User: The target is a cupin from unclassified Bosea.

Target sequence: MNLLEHETQPLEKWRDGVMTLMRVSALVKAHQLCIFEQFCDPGLGAPLHIHAVEEVLEVMEGTAEIHLSGQTRIVQSNVSVLIPAGAKHGFKNIGTGILKVRATLAAPIFEASYDDRAELSRRYVP

Starting minibinder: SEEEEFYFRLAIENVYLVVKDLSEEDKKKLKMSFVNILRYYFPLFKSDDNLELAIEIAEEEKEERNIDDEIYNFILEVIKEAEE

A model of the two together, with the target as the first chain:
Amino acid sequence: MNLLEHETQPLEKWRDGVMTLMRVSALVKAHQLCIFEQFCDPGLGAPLHIHAVEEVLEVMEGTAEIHLSGQTRIVQSNVSVLIPAGAKHGFKNIGTGILKVRATLAAPIFEASYDDRAELSRRYVP
Amino acid sequence: SEEEEFYFRLAIENVYLVVKDLSEEDKKKLKMSFVNILRYYFPLFKSDDNLELAIEIAEEEKEERNIDDEIYNFILEVIKEAEE
């Protein structure tokens, strides 16, 4: 039984004002899923990007402005967004406190293609 | 092995299912993501036959799904780059 103790997982700086906790990935022997949580300062989040796999993005706390396939919606907590593979998306914290989101990707590693950034997109490879 | 074939097929089928409805620009953007996912699976099972097995799976998928030559060649590019 592979129990993953959340309290032992490191808080990582993902980008300025965005911290990440990797919960499940290839680093813990997952072969099909990557799950991580992000904590975003006001005005910050993820720039527009695409994935080769399907994603579920859950707003766990706070309020996000979410862009998906040319449409923008304000999304409050306790809501999940299903993002098709290849669909251009991004989000930002439009509230005054910390935005907490959880992302689930249908791959054991994080991969993303960003429009305007040479940001390292491949993470959690053993 | 059966496990090895399962993950190769999963990764290869995902390439087809995602790119068949994408623009050429988006297909190019995602190429390295597809490569890196398949590349994760190649060393996992430490088989000398990984490239051959992946190509056989791609041939089976081409026949089964009537994949056009352009998408099929894209799949082969992904497999070839993942092998390195």
């Amino acid at each position: 039984m592979n129990l993953l103790e959340h309290e032992t997982q490191p808080l990582e700086k993902w980008r300025d004002g965005v911290m990440t906790l990797m919960r499940v990935s290839a680093l813990v022997k997952a072969h099909q899923l990557c799950i991580f949580e992000q904590f975003c300062d006001p005005g910050l989040g993820a720039p527009l990007h695409i994935h080769a796999v399907e994603e579920v993005l859950e707003v766990m706390e706070g309020t996000a402005e979410i862009h998906l396939s040319g449409q923008t919606r304000i999304v409050q907590s306790n809501v999940s967004v299903l993002i098709p593979a290849g669909a251009k998306h991004g989000f930002k914290n439009i509230g005054t406190g910390i935005l907490k989101v959880r992302a689930t990707l249908a791959a054991p590693i994080f991969e993303a293609s960003y429009d305007d950034r040479a940001e390292l997109s491949r993470r959690y490879v053993p | 092995s059966e496990e090895e074939e399962f993950y190769f097929r999963l990764a290869i089928e995902n390439v087809y299912l995602v790119v068949k409805d994408l623009s050429e620009e988006d297909k190019k953007k995602l190429k390295m993501s597809f490569v890196n996912i398949l590349r994760y699976y190649f060393p996992l099972f430490k088989s000398d036959d990984n490239l051959e097995l992946a190509i056989e799976i791609a041939e089976e998928e081409k026949e089964e799904r009537n994949i056009d030559d352009e998408i099929y060649n894209f799949i082969l590019e992904v497999i070839k780059e993942a092998e390195e």

Expert: All structures and outcomes here are predictions, not measurements, and real binding may differ.

User: Binder Tyr7 rests against target His31 and Gln32, and binder Ser33 hydrogen-bonds to target Glu111. Would Y7H+S33Y hold the target more firmly?

Expert: No, far less firmly, by prediction. No reliable binding pose emerges, and neither edit can be blamed alone.

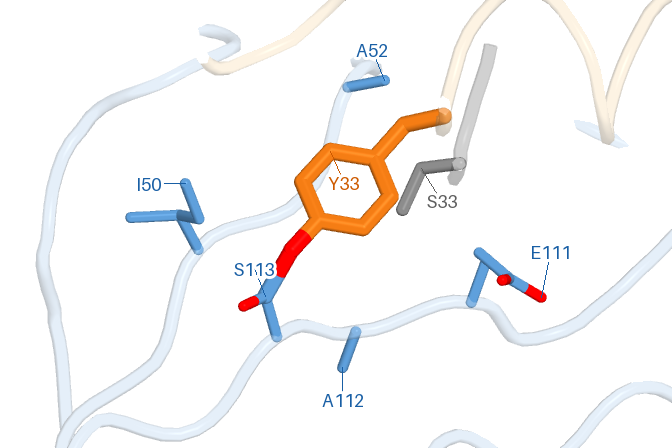
S33Y near target Ala52 and Glu111, with the old side chain gray, the new orange and target residues blue. The close-ups each come from a single predicted structure, whose polar contacts are dashed; a bond that most other predictions lack is treated as absent in the text.

User: Evaluate D26E+L30Y against the incumbent, the best design so far. Binder Asp26 grazes target Ile50, while binder Leu30 lies against target Ile50, His51 and Ala52.

Expert: It probably underperforms by a wide margin. Its placement is uncertain; tyrosine may be too bulky for that target loop.

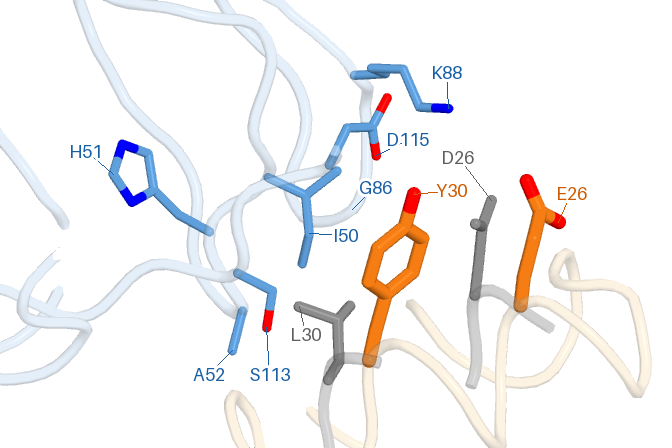
D26E+L30Y beside target Ile50, His51 and Ala52.

User: Imagine S33Y+Y40L, replacing binder Ser33 again along with Tyr40, which touches target Ala26, Pro108 and Pro126 and hydrogen-bonds to His31 and the Ala30 backbone. How would affinity compare?

Expert: Predicted affinity is much lower, with no dependable pose. Leucine cannot make tyrosine's hydrogen bonds, though added bulk at 33 could also be responsible.

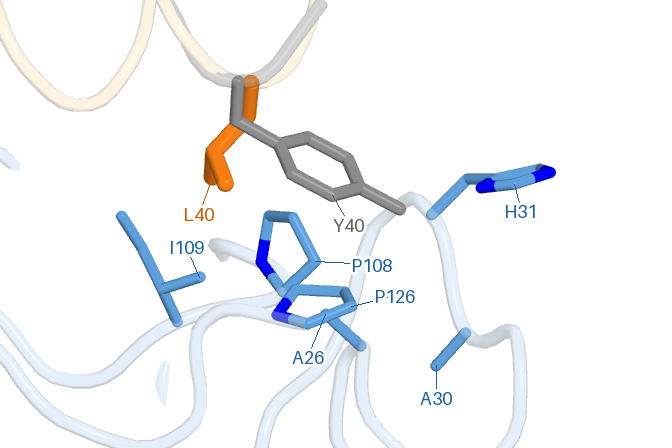
Y40L, overlaid on the earlier pose, among target Ala30, His31 and Pro108.

User: Binder Val18 contacts target Ala85, and binder Leu44 contacts target His31. Would V18E+L44I tighten the hold?

Expert: No, the expected hold is far weaker. The binder finds no clear position, perhaps because glutamate puts charge at a nonpolar contact.

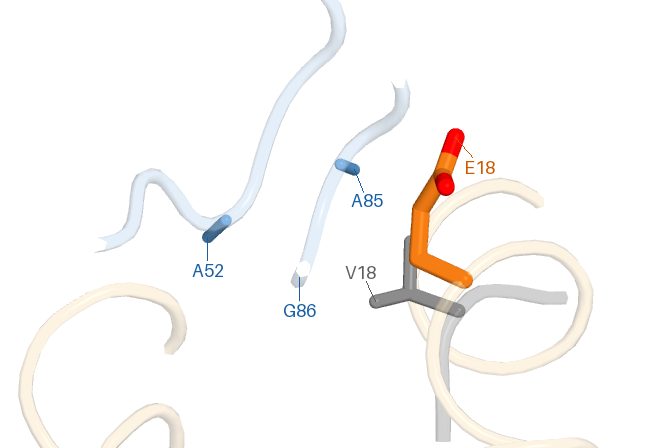
V18E near target Ala85 and Gly86.

User: Evaluate L30R+F34L. Binder Leu30 and Phe34 both lean on target Ala52.

Expert: This mutant probably falls far behind. Without a trustworthy pose, the cost of burying arginine is only a possible explanation.

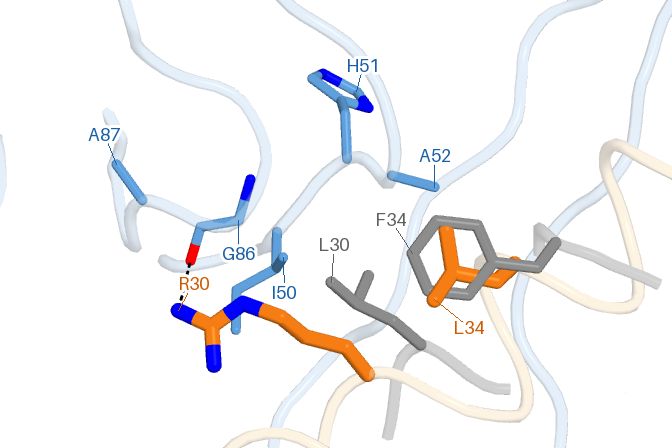
L30R+F34L beside target Ile50, His51 and Ala52.

User: Imagine L10R+V15A in the first helix. Binder Leu10 brushes target Gln32, and binder Val15 has no consistent target contact. What happens to affinity?

Expert: Predicted affinity is higher, making this the incumbent. Both positions stay as peripheral as before, but binder Ile37 gains contact with target Ile109. The helices may settle differently; which edit matters is unresolved.

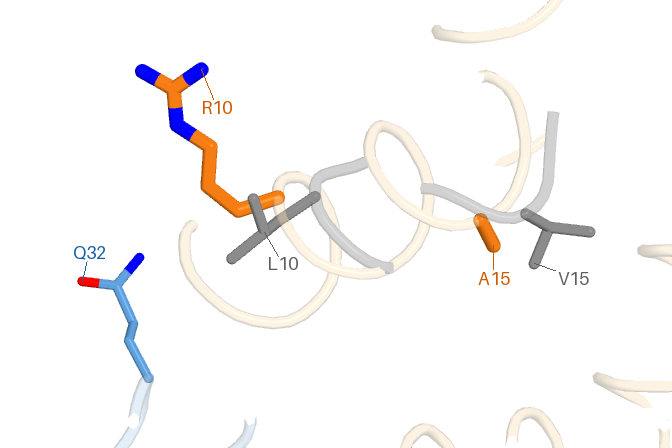
L10R+V15A with target Gln32.

User: Binder Arg10 and Leu44 now just graze target Gln32 and His31, respectively. Would R10L+L44R bind more firmly?

Expert: No, much less firmly in the model. Binder Leu10 still grazes its neighbor, Arg44 has no steady partner, and Tyr40 loses its hydrogen bond to target His31. Either undoing the earlier edit or disturbing that bond could contribute.

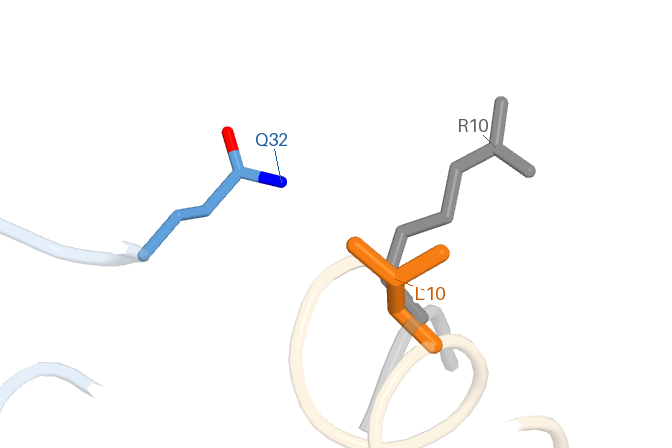
R10L beside target Gln32.

User: Evaluate S33T alone. Binder Ser33, in the second helix, sits against target Glu111.

Expert: It probably underperforms the incumbent. Threonine keeps that contact and adds target Ala52, suggesting that even an extra methyl group crowds the site.

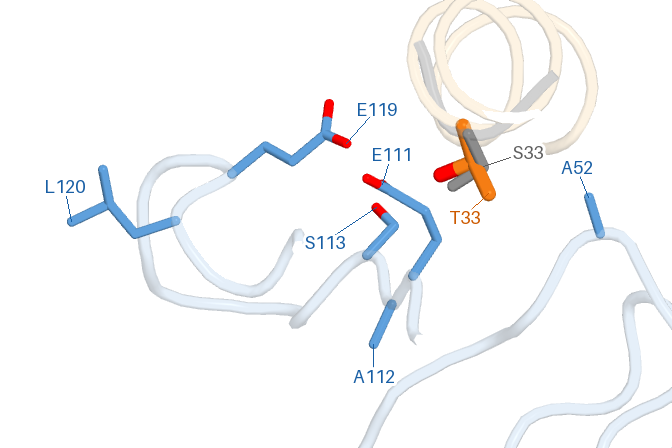
S33T near target Ala52 and Glu111.

User: Imagine S33F at that same spot against target Glu111. How would affinity compare?

Expert: Computed affinity is far lower. The ring additionally reaches target His51, Ala52 and Val53, but binder Lys29 loses its backbone hydrogen bond with target Ser113, and binder Tyr41 leaves target Pro108. The bulk may wedge the surfaces apart.

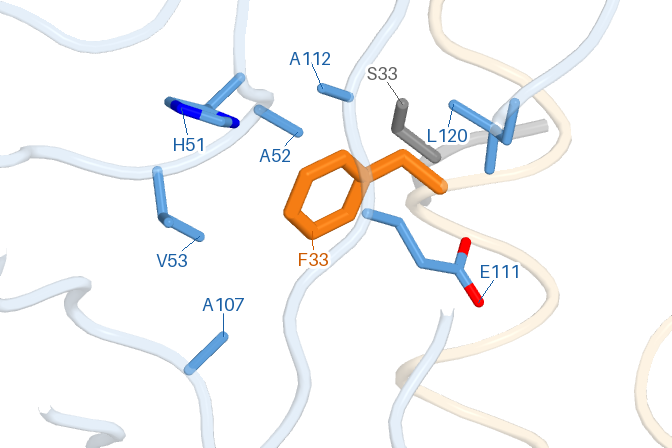
S33F among target His51, Ala52, Val53 and Glu111.

User: Would Y7A, removing the binder's ring beside target His31 and Gln32, give a firmer hold?

Expert: No, a weaker one is predicted. Alanine touches both residues but presumably covers them less fully.

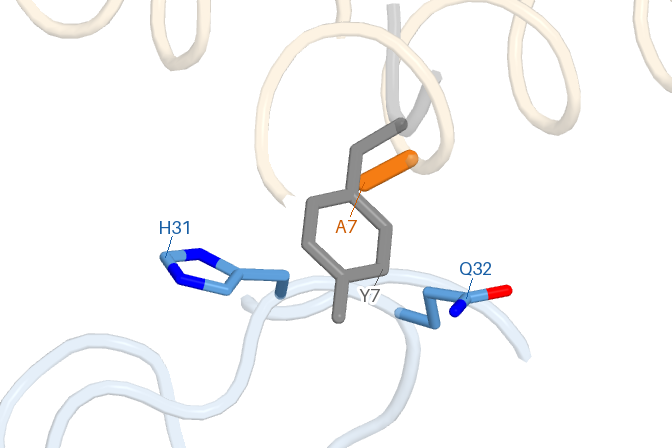
Y7A beside target His31 and Gln32.

User: Evaluate S33M+N36E. Binder Ser33 touches target Glu111, and binder Asn36 hydrogen-bonds to target Arg122.

Expert: It probably does far worse. Methionine spreads to target residues including His51 and Leu120, and glutamate forms a salt bridge with target Arg122. However, binder Lys29 loses its backbone bond with target Ser113, and binder Leu30 leaves target His51, again suggesting crowding.

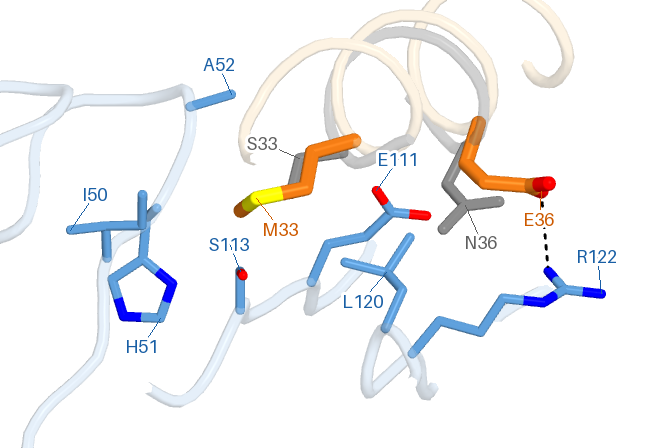
S33M+N36E near target His51, Glu111 and Arg122.

User: Imagine N36D alone, making the binder's partner for target Arg122 a short acid. Where does affinity go?

Expert: Higher, by prediction, so N36D joins the incumbent. Aspartate trades target Arg122 for Val125, while binder Asp26 settles against target Ile50. Negative charge may suit the target's nearby arginines.

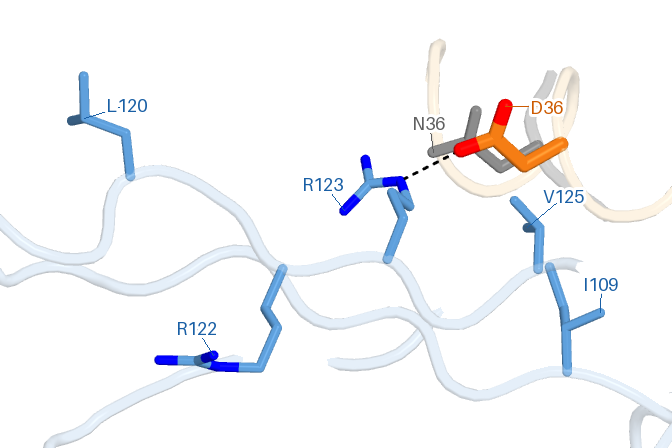
N36D near target Arg122, Arg123 and Val125.

User: Binder Phe6 skims target Gln32, and binder Ile37 nestles against target Ala107, Ile109 and Glu111. Would F6Y+I37K hold more firmly?

Expert: No, predicted binding is far weaker, with no convincing pose. Lysine's charge plausibly clashes with this largely nonpolar patch.

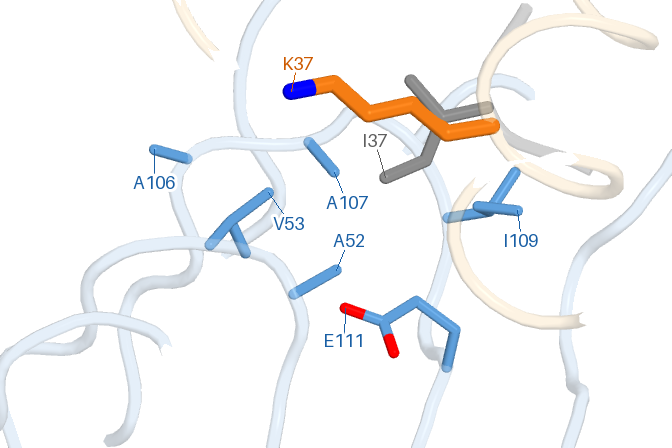
I37K among target Ala107, Ile109 and Glu111.

User: Evaluate Y7M, another replacement for the binder's tyrosine against target His31 and Gln32.

Expert: It probably trails the incumbent. Methionine keeps both contacts, but binder Lys29 loses its backbone bond with target Ser113. Together with alanine's result, this suggests a flat ring fits better.

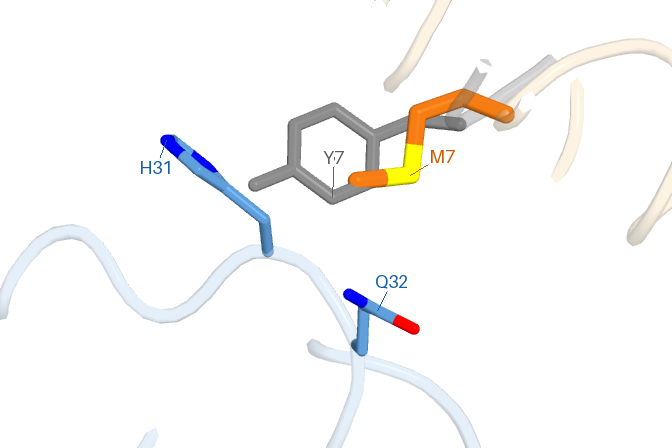
Y7M beside target His31 and Gln32.

User: Imagine E3T+S33K. Binder Glu3 has no lasting target contact, while binder Ser33 hydrogen-bonds to target Glu111. How would affinity compare?

Expert: Expected affinity is much lower. Threonine stays unengaged, and lysine bonds to target Ser121 instead of Glu111. Binder Asp26 leaves target Ile50, and binder Lys29 loses its salt bridge to target Asp115, possibly because the longer side chain displaces the helix.

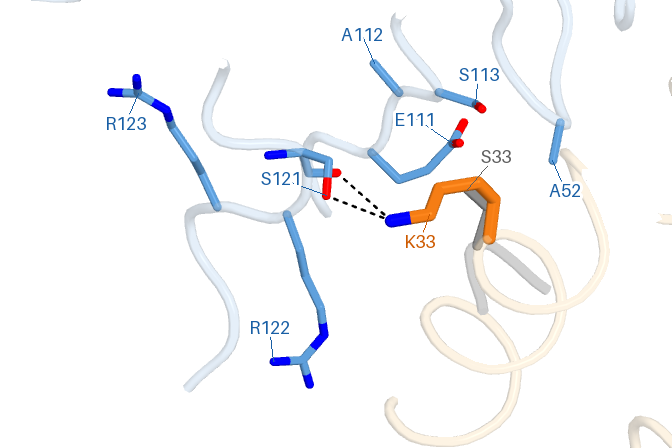
S33K near target Glu111, Ala112 and Ser121.

User: Would S33H+L44Y strengthen binding? It replaces the same serine and binder Leu44, which lightly touches target His31.

Expert: No, modelled binding weakens. Histidine hydrogen-bonds to target Glu111 and Ser113, while tyrosine finds no stable contact. Binder Asn14, Asp26 and Lys29 lose interactions with target Ala52, Ile50 and Ser113, respectively, which may outweigh the gains.

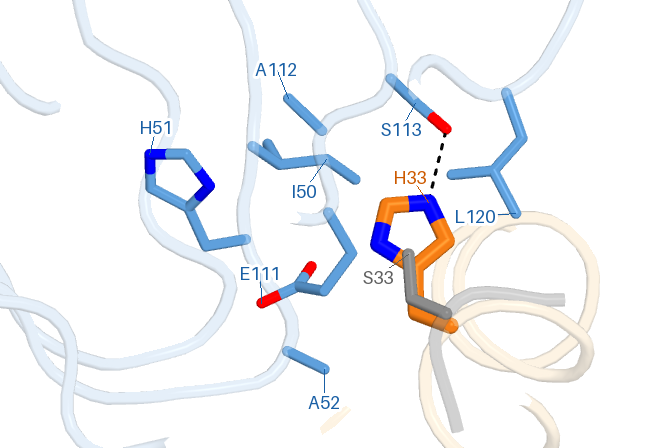
S33H among target Ala52, Glu111 and Ser113.

User: Evaluate N14S+F34A. Binder Asn14 hydrogen-bonds to the backbone of target Ala52, a residue that binder Phe34 also touches.

Expert: It probably underperforms badly, and its pose is unresolved. Serine may be too short for the bond, and alanine may leave a cavity.

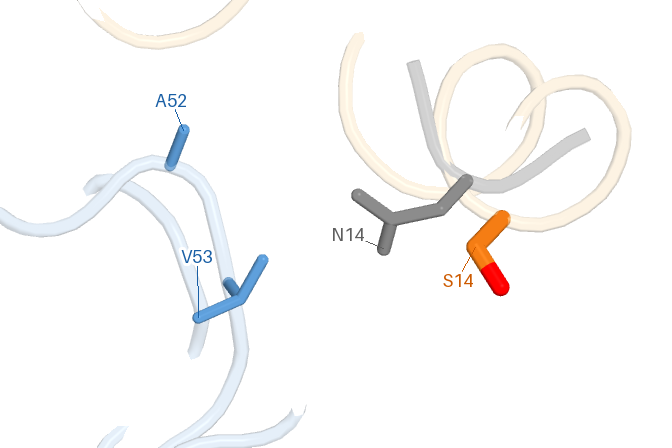
N14S near target Ala52 and Val53.

User: Imagine F6Y+P43N. Binder Phe6 hardly reaches target Gln32, and binder Pro43 has no regular target contact. What happens to affinity?

Expert: Predicted affinity rises, and this mutant becomes the incumbent. Neither position gains contacts and binder Ile37 leaves target Glu111, so the contacts offer no clear explanation. Removing proline might relax the second helix, but neither edit is isolated.

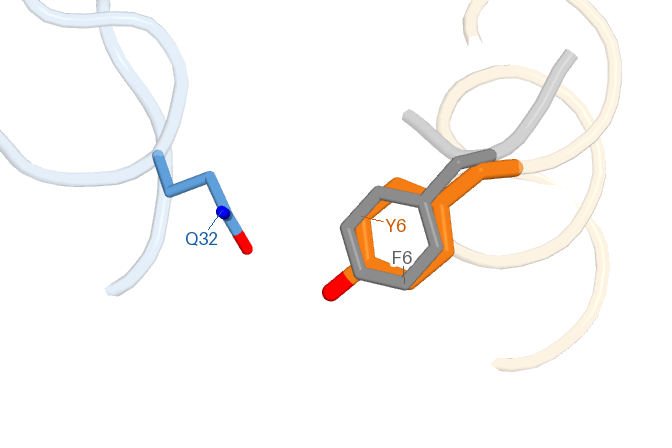
F6Y beside target Gln32.

User: Binder Tyr40 hydrogen-bonds to target Ala30 and His31, and binder Leu44 now rests on that histidine. Would Y40M+L44K hold more firmly?

Expert: No, less firmly, according to the prediction. Methionine retains contact with target Ala26, Pro108 and Pro126, and lysine with target His31. Tyrosine's hydrogen bonds disappear, a likely cost.

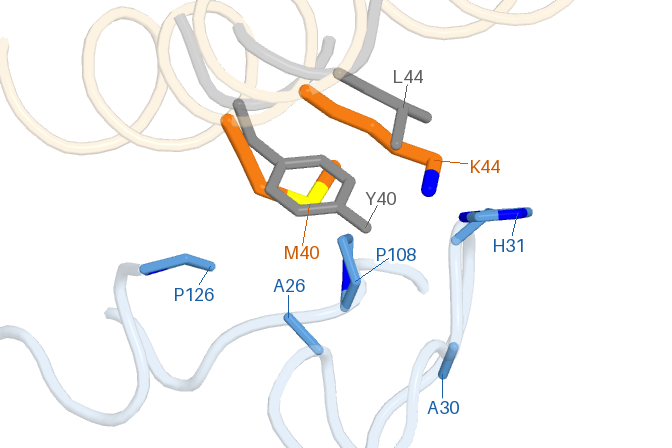
Y40M+L44K among target Ala30, His31 and Pro108.

User: Which design is best overall, and what does this target want?

Expert: The best carries F6Y+L10R+V15A+N36D+P43N and is predicted to bind far better than the start: SEEEEYYFRRAIENAYLVVKDLSEEDKKKLKMSFVDILRYYFNLFKSDDNLELAIEIAEEEKEERNIDDEIYNFILEVIKEAEE

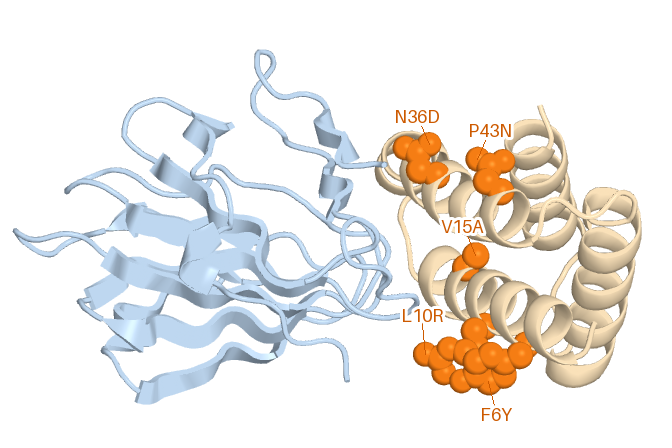
The final complex, with the target pale blue, the binder pale orange and changed side chains as orange spheres.

The predictions favor keeping the binder's nonpolar contacts: Leu30 and Phe34 around target Ala52, Ile37 against target Ala107 and Ile109, and Val18 against target Ala85. They also favor binder Tyr7 beside target His31 and Gln32, and retain hydrogen bonds from binder Asn14, Tyr40 and Tyr41 to the target backbone. Much of this evidence comes from paired edits.

Among polar contacts, they favor a small serine at binder position 33 against target Glu111, and aspartate at 36, which forms a salt bridge with target Arg123 in the final model. There, binder Arg10 hydrogen-bonds to target Gln32, and binder Lys29 engages target Ser113 and Asp115. The predictions argue against charging the nonpolar contacts, replacing binder Tyr7 or Tyr40, and especially enlarging binder Ser33, where new contacts often come at the expense of existing ones.